Redesigning a nanobody against a Rhizobium phosphatase

The target is a TIGR01244 family phosphatase from Rhizobium, or possibly one domain of it: MHRILPPKEPQMSIRSIDPSFHVTSQIKPSQLREIAELGFKTVICMRPDKEGFLQPSFEEVEEAARGAGLEAHYLPVIPGSISFDQARQLKELLANQSGPILAYCASGMRCVAAYDLAKRA

The starting binder is a nanobody of 124 residues: DVQLVESGGGLVQPGGSLRLSCAYSGSISYLFSMDWYRQAPGKERELVAGIDFGVVLGADSTNYADSVKGRFTISRDSAKNTVYLQMNSLKPEDTAVYYCNANAVSGGKEGSYWGQGTQVTVSS

A model of the two together, with the target as the first chain:
């Protein structure tokens, strides 16, 4: 059982959906080291690139994740529009990861919706 | 689906108190936040108070409009599936229809859900 330490300061709004799956709002590349220190092993980006003003690209997040020893995966979802194929892809990622996952989008709500569907896929 | 039922509104004298309740029910996979809004006649709906669930790994976070800070308190009772708005030191300018809003995931879909509102009248 993996344990996630609470952040020292409330700079990231991390919501625990279950012990293996957590969600948060948009992250910055500079936060990946802290994410690793909290005990996460995998980040999943569910926010399409260029969705928001000054949004870090997935490539930038992926590079920072690699530097922090984290896996990073890109599974972009348009709000309210998750497909069965995307839910299945998330289910496969969940089955193949070796530790707790932090998924993000703009607010985290999209990630929870995708997780809810993946559990039924 | 998600259903919200507000209660506790009514007529009260200036300086009085009321407690509003918002009972939520339905198929909820995850409840992100509950907010109270109000709308006075001829005005736009405005946020009054909000509670975000589990923001810091399970801790709730509350926020308030400046006009109600120190007078209003939002809280929840998870066992009763209810969010409250305790309204103290009421003023005539607090007169409005008060609406409960929930941001939640239900059936794999994020959504924003509203109650029908409850009238609060502070007599001058």
């Amino acid at each position: 059982m993996h344990r996630i330490l609470p952040p020292k300061e409330p700079q990231m709004s991390i919501r625990s959906i279950d012990p293996s799956f957590h969600v948060t709002s948009q992250i910055k590349p500079s936060q990946l080291r802290e994410i690793a220190e909290l005990g996460f092993k995998t980040v999943i980006c569910m926010r399409p690139d260029k969705e928001g003003f000054l949004q870090p690209s997935f490539e930038e997040v992926e590079e920072a994740a690699r530097g922090a020893g984290l896996e990073a995966h890109y599974l972009p979802v348009i709000p309210g529009s998750i497909s069965f194929d995307q839910a299945r892809q998330l289910k496969e990622l969940l089955a193949n990861q070796s530790g707790p996952i932090l998924a993000y989008c703009a607010s985290g709500m999209r990630c929870v919706a995708a997780y809810d569907l993946a559990k039924r896929a | 689906d998600v259903q919200l039922v507000e209660s506790g509104g009514g007529l009260v004298q200036p300086g009085g108190s009321l407690r509003l309740s918002c009972a939520y029910s339905g198929s909820i996979s995850y409840l992100f936040s509950m907010d109270w809004y109000r709308q006075a006649p001829g005005k736009e709906r405005e946020l009054v108070a909000g509670i975000d669930f589990g923001v810091v790994l399970g801790a709730d976070s509350t926020n308030y409009a400046d006009s109600v800070k120190g007078r209003f308190t939002i809280s929840r009772d998870s066992a009763k599936n209810t969010v409250y708005l305790q309204m103290n030191s009421l003023k005539p300018e607090d007169t409005a229809v008060y609406y409960c809003n929930a941001n939640a995931v239900s059936g794999g879909k994020e959504g924003s859900y509203w109650g029908q509102g409850t009238q609060v009248t502070v007599s001058s």

The site combines a target strand, Ile14 to Ile17, with a helical face running from Met109 to Arg120. The nanobody's CDR2 loop lies along the strand, CDR3 meets the helical face, and CDR1 touches both. Numbering is sequential along each chain, with no antibody scheme. Every structure and binding outcome here is a prediction, and nothing has been measured.

Is predicted binding lost with G108Y? No, it improves. Gly108 in CDR3 offers only a backbone hydrogen bond to the target's Asp116. Tyrosine instead rests against target Asp116, Leu117 and Arg120 and hydrogen bonds to the arginine, probably covering surface that glycine leaves bare. The binder also gains a backbone hydrogen bond from Phe32 to target Arg15 and a contact from Val105 to target Met109. This becomes the current lead.

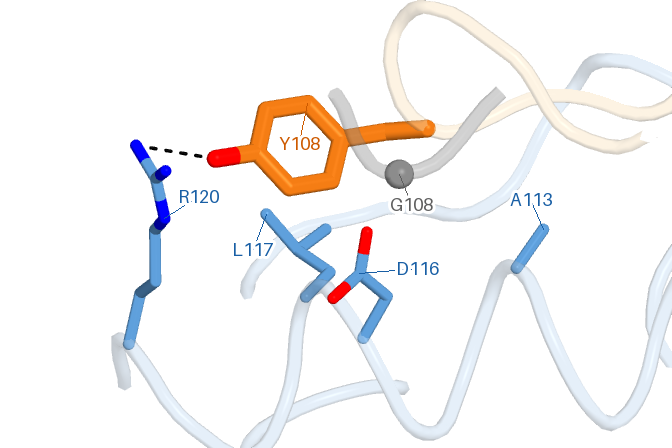
G108Y, with the old residue in gray, the new one in orange, and target Ala113, Asp116, Leu117 and Arg120 in blue. Dashes in these pictures mark polar contacts in a single prediction; a bond that most other predictions lack is treated as absent in the text.

Does Y30R weaken the modelled interaction? Yes, it does. Tyr30 in CDR1 lies against the target's Ile17 and Val112, spanning strand and helix. Arginine keeps Val112 and forms a salt bridge with target Asp116, but lets go of Ile17. The charge pair apparently cannot make up for a ring covering two hydrophobic side chains, and tyrosine stays.

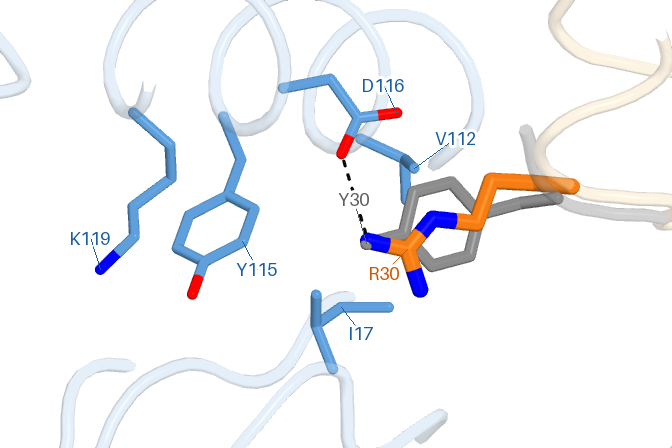
Y30R beside target Ile17, Val112 and Asp116.

Should we expect V55W to improve, impair or maintain binding? It likely impairs it. Val55 in CDR2 touches the target's Ser13 and Arg15 and pairs its backbone with Ile14. Tryptophan retains only Arg15, and the binder's Leu57 loses target Pro6. A small, beta-branched residue may suit this strand pairing better, and valine remains.

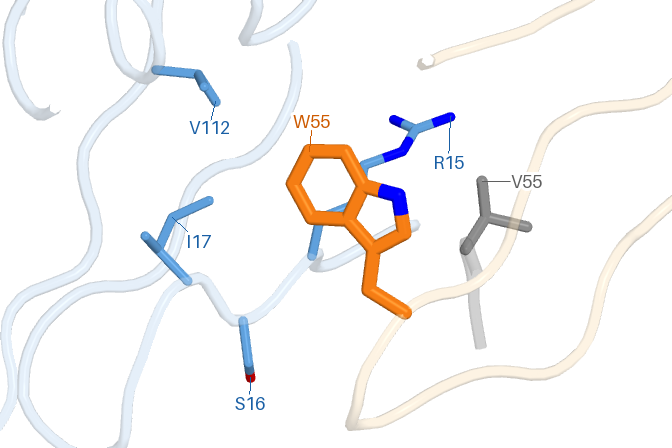
V55W near target Arg15, Ser16 and Ile17, with the old binder laid onto the new pose.

Which way does computed binding move with Y108W? Downward. Tryptophan covers the same target Asp116, Leu117 and Arg120, but hydrogen bonds to Asp116 instead of Arg120. The binder's Leu57 again loses target Pro6. Such similar contacts do not clearly explain the decline. Tyr108 is kept.

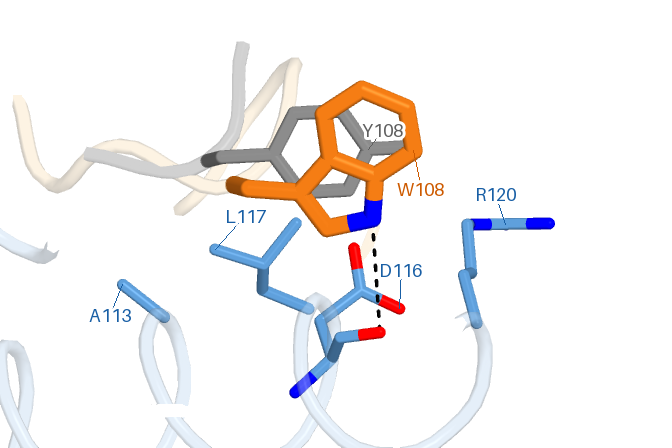
Y108W against target Asp116, Leu117 and Arg120.

Is D52Y+V55W predicted to favour binding? No, it is strongly unfavourable. In the current lead's CDR2, Asp52 only grazes target Arg15, while Val55 holds the strand. The variant has no reliable placement, so its contacts cannot be read, and it is dropped. Since V55W alone does less harm, trading a small acid for a bulky ring beside the arginine probably adds to the damage.

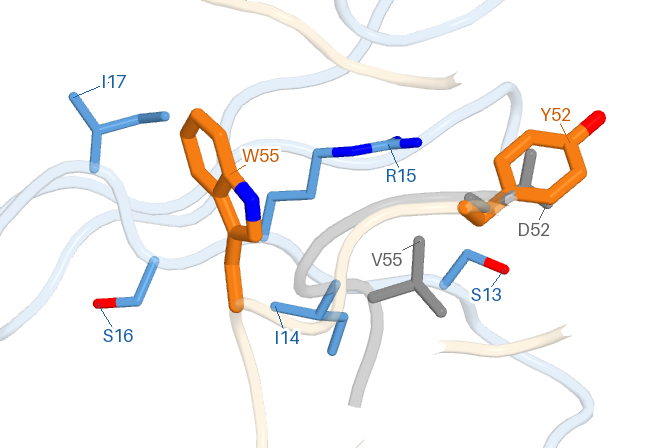
D52Y+V55W along target Ser13 to Ile17, with the variant laid onto the earlier pose.

True or false: F32L+A104S weakens predicted binding? True, and by a lot. Phe32 in CDR1 nestles among the target's Arg15, Val23, Gly108, Met109 and Val112, while Ala104 in CDR3 just brushes Met109. With both replaced, the binder's position becomes uncertain. Losing the well-surrounded ring is a plausible cause, though this trial cannot separate the replacements. Neither is kept.

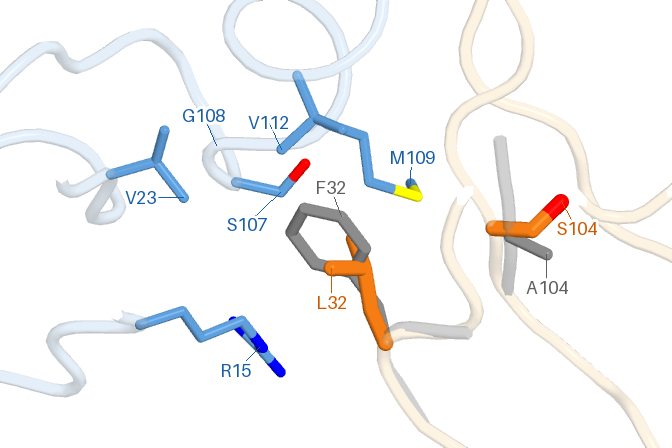
F32L+A104S near target Arg15, Val23, Met109 and Val112, with the variant overlaid on the earlier pose.

Is computed binding lost with L57I+N103E? No, it gains. Leu57 in CDR2 touches Ile4 and Pro6 near the target's N-terminus, whereas isoleucine sits against target Ile14 and Leu38 and pairs its backbone with Ile14. In CDR3, Glu103 contacts target Met109 just as asparagine does. The binder's Asp52 gains a salt bridge to target Arg15 and its Val56 meets target Ser16, though its Val55 leaves target Ser13. A better seating of CDR2 may explain the gain, but neither replacement is tested alone. Both enter the current lead.

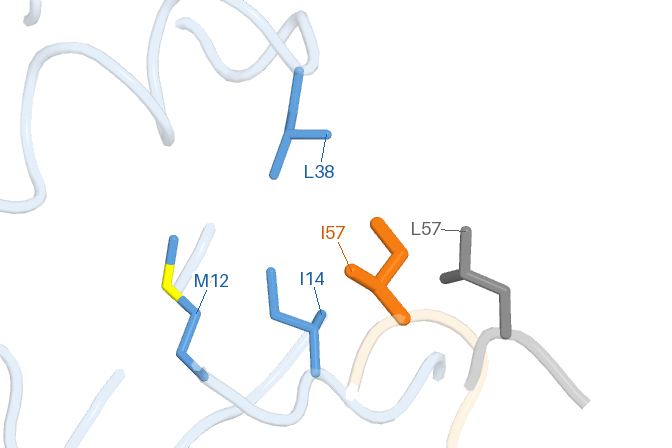
L57I with target Met12, Ile14 and Leu38, the old binder overlaid on the new pose.

Does G58S weaken the predicted interaction? Yes, severely. Gly58 in CDR2 only skims the target's Met12 and Ser13, and serine finds no lasting partner. The losses appear nearby: binder Asp52 gives up its salt bridge to target Arg15, and binder Ile57 loses target Leu38 and its backbone bond to Ile14. A new contact between binder Glu110 and target Pro79 does not compensate. Glycine, which stays, may permit a loop shape that serine resists.

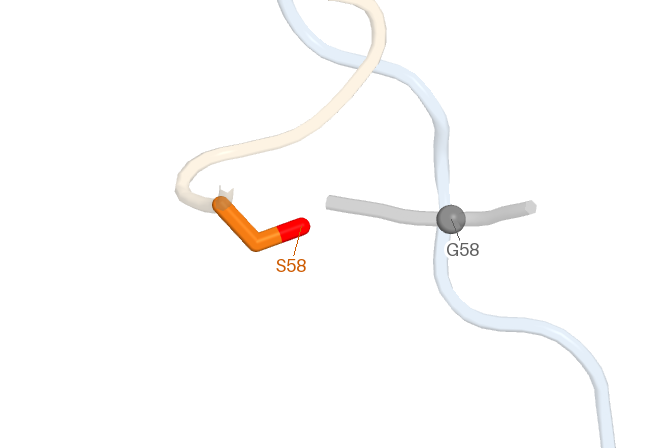
G58S with the old binder laid onto the new pose and no target residue close enough to draw.

Is Y30V+V105L expected to improve, impair or maintain binding? It likely impairs it greatly. The binder's Tyr30 covers target Ile17 and Val112, and Val105 in CDR3 fits against target Val112 and Ala113. No dependable complex emerges for the variant. Valine may be too short at one position or leucine too bulky at the other, and the pair is set aside.

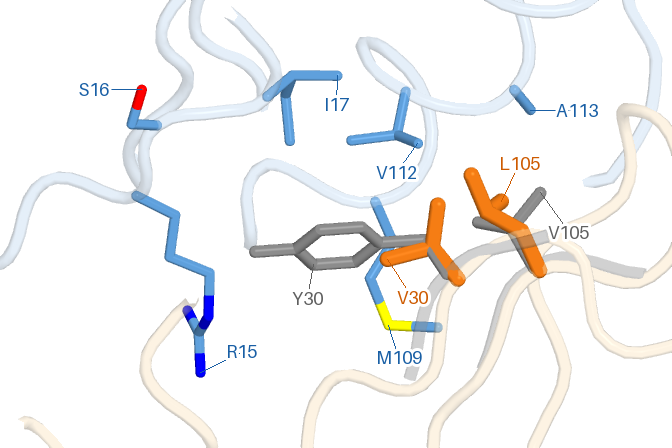
Y30V+V105L near target Ile17, Val112 and Ala113, with the variant placed on the earlier pose.

Which way does modelled binding move with S29R+F53Y? It stays about level. In CDR1, Ser29 hydrogen bonds to target Asp116. Arginine makes a salt bridge there but also approaches the target's Arg120, so attraction and repulsion may cancel. Position 53 in CDR2 bonds to target Arg15 through its backbone with either ring. The current lead is unchanged.

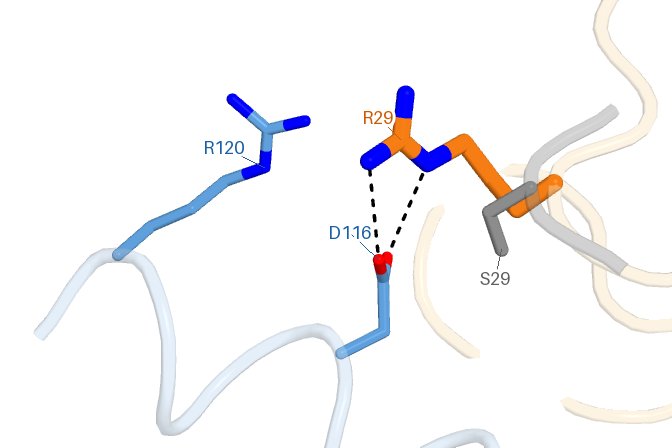
S29R beside target Asp116 and Arg120.

Is S29R+V55F a favourable change for predicted binding? No, it is markedly unfavourable. The binder's Arg29 again turns a hydrogen bond to target Asp116 into a salt bridge, and Phe55 adds target Ile17 to valine's Arg15 contact. But the binder shifts: its Glu110 reaches target Pro79, its Asp52 loses the Arg15 salt bridge, and its Val56 loses both packing and backbone pairing with target Ile14. The resemblance to V55W suggests that a ring at 55 disturbs the strand pairing, although V55F is not isolated. Both replacements are dropped.

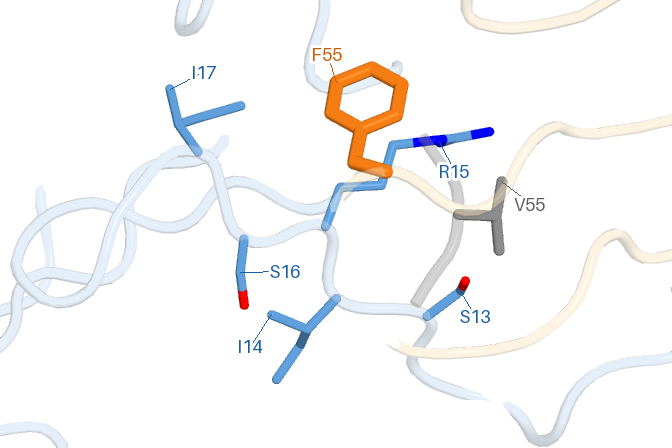
V55F along target Ser13 to Ile17.

True or false: I57Q+Y108L makes a weaker binder in the model? True, far weaker, with no trustworthy placement. Glutamine puts a polar group where Ile57 meets the target's hydrophobic Ile14 and Leu38. Leucine removes the ring lying on target Asp116, Leu117 and Arg120, along with its hydroxyl. Either could be responsible, and neither goes forward.

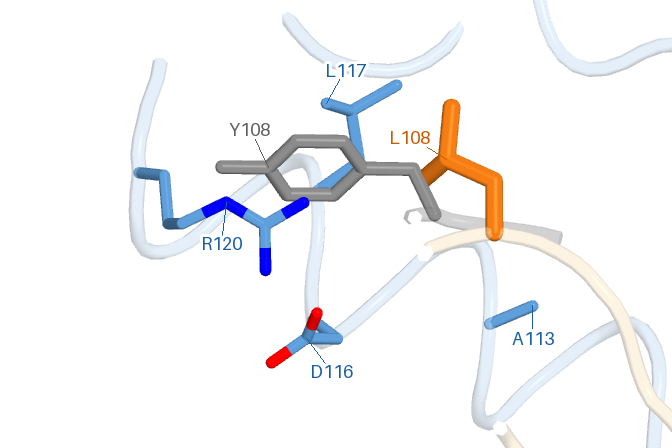
Y108L beside target Asp116, Leu117 and Arg120.

Is predicted binding lost with F32L alone? Yes, it falls steeply. The binder can no longer be placed with confidence, so this replacement could by itself account for the F32L+A104S result. Leucine is hydrophobic too, but probably lacks the broad, flat surface that Phe32 presents to target Arg15, Gly108, Met109 and Val112. The current lead stands.

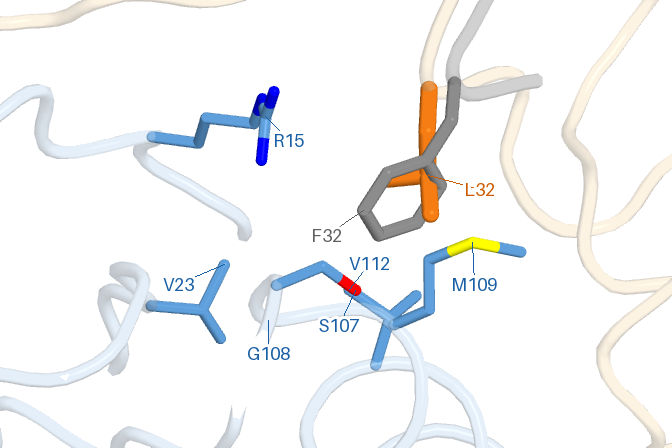
F32L among target Arg15, Val23, Gly108, Met109 and Val112.

Does F32W+G54M+S106A weaken the computed interaction? No, it tightens. Trp32 keeps phenylalanine's contacts and also reaches target Val23 and Ser107. In CDR2, Gly54 hardly meets the strand, whereas Met54 pairs its backbone with target Ser16 and leans on Ile17. Position 106 in CDR3 has no consistent contact before or after. The binder's Tyr30 also gains a hydrogen bond to target Lys119, and its Asp52 settles against target Arg15. Fuller packing and longer strand pairing are plausible reasons, but the credit belongs to the set, and all three join the current lead.

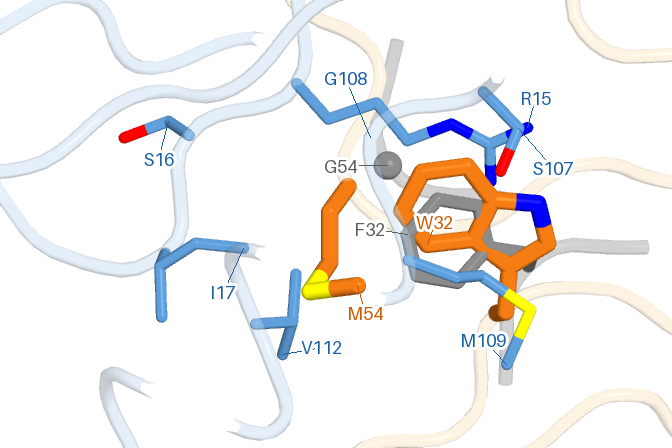
F32W+G54M with target Arg15, Ser16, Ile17, Ser107 and Met109.

Would E103N+Y108R be expected to improve, impair or maintain binding? It likely impairs it badly. The binder's Glu103 touches target Met109, and its Tyr108 covers target Asp116, Leu117 and Arg120. The variant yields no convincing complex and is discarded. Earlier leads tolerate Asn103, so suspicion falls on losing the ring and putting a positive charge near Arg120, though this is not tested separately.

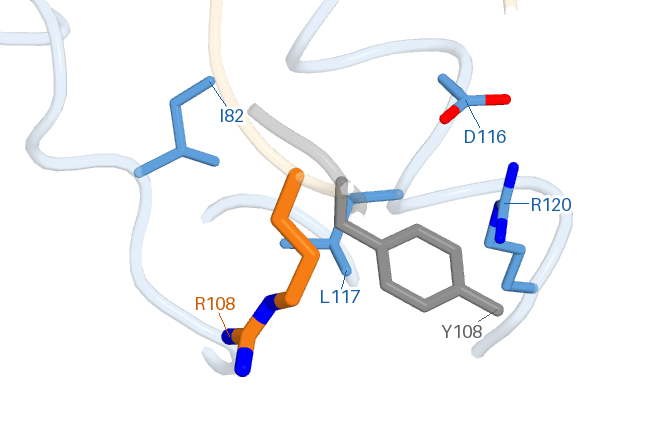
Y108R near target Ile82, Asp116, Leu117 and Arg120.

The best design overall carries F32W+G54M+L57I+N103E+S106A+G108Y. Its interface is modelled with confidence, and it is predicted to bind far better than the starting nanobody.

Its sequence is: DVQLVESGGGLVQPGGSLRLSCAYSGSISYLWSMDWYRQAPGKERELVAGIDFMVVIGADSTNYADSVKGRFTISRDSAKNTVYLQMNSLKPEDTAVYYCNAEAVAGYKEGSYWGQGTQVTVSS

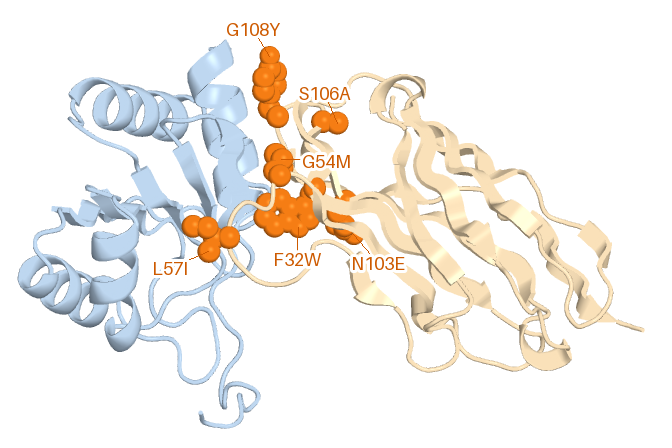
The final complex, with the target in pale blue, the binder in pale orange, and side chains that differ from the start as orange spheres.

For this target, the predictions favour three aromatic anchors on the binder. Tyr30 covers target Ile17 and Val112, a large ring at 32 (tryptophan in the best design) sits between target Arg15 and Met109, and Tyr108 lies across target Asp116, Leu117 and Arg120. The binder's Glu103, Val105 and Glu110 cover more of the helical face.

They also favour a CDR2 that pairs with the target strand through the backbones of Met54, Val56 and Ile57. In the best design that goes with an acid at 52 facing target Arg15, a compact valine at 55, a hydrophobic side chain at 57 and glycine at 58.

On the binder, they argue against leucine at 32, arginine at 30, bulky rings at 55, serine at 58 and tryptophan at 108. Leucine and arginine at 108 also fare poorly, though each is seen only alongside another replacement. New salt bridges to target Asp116 bring no predicted gain in these trials, so preserving the aromatic packing and strand pairing looks like the better priority.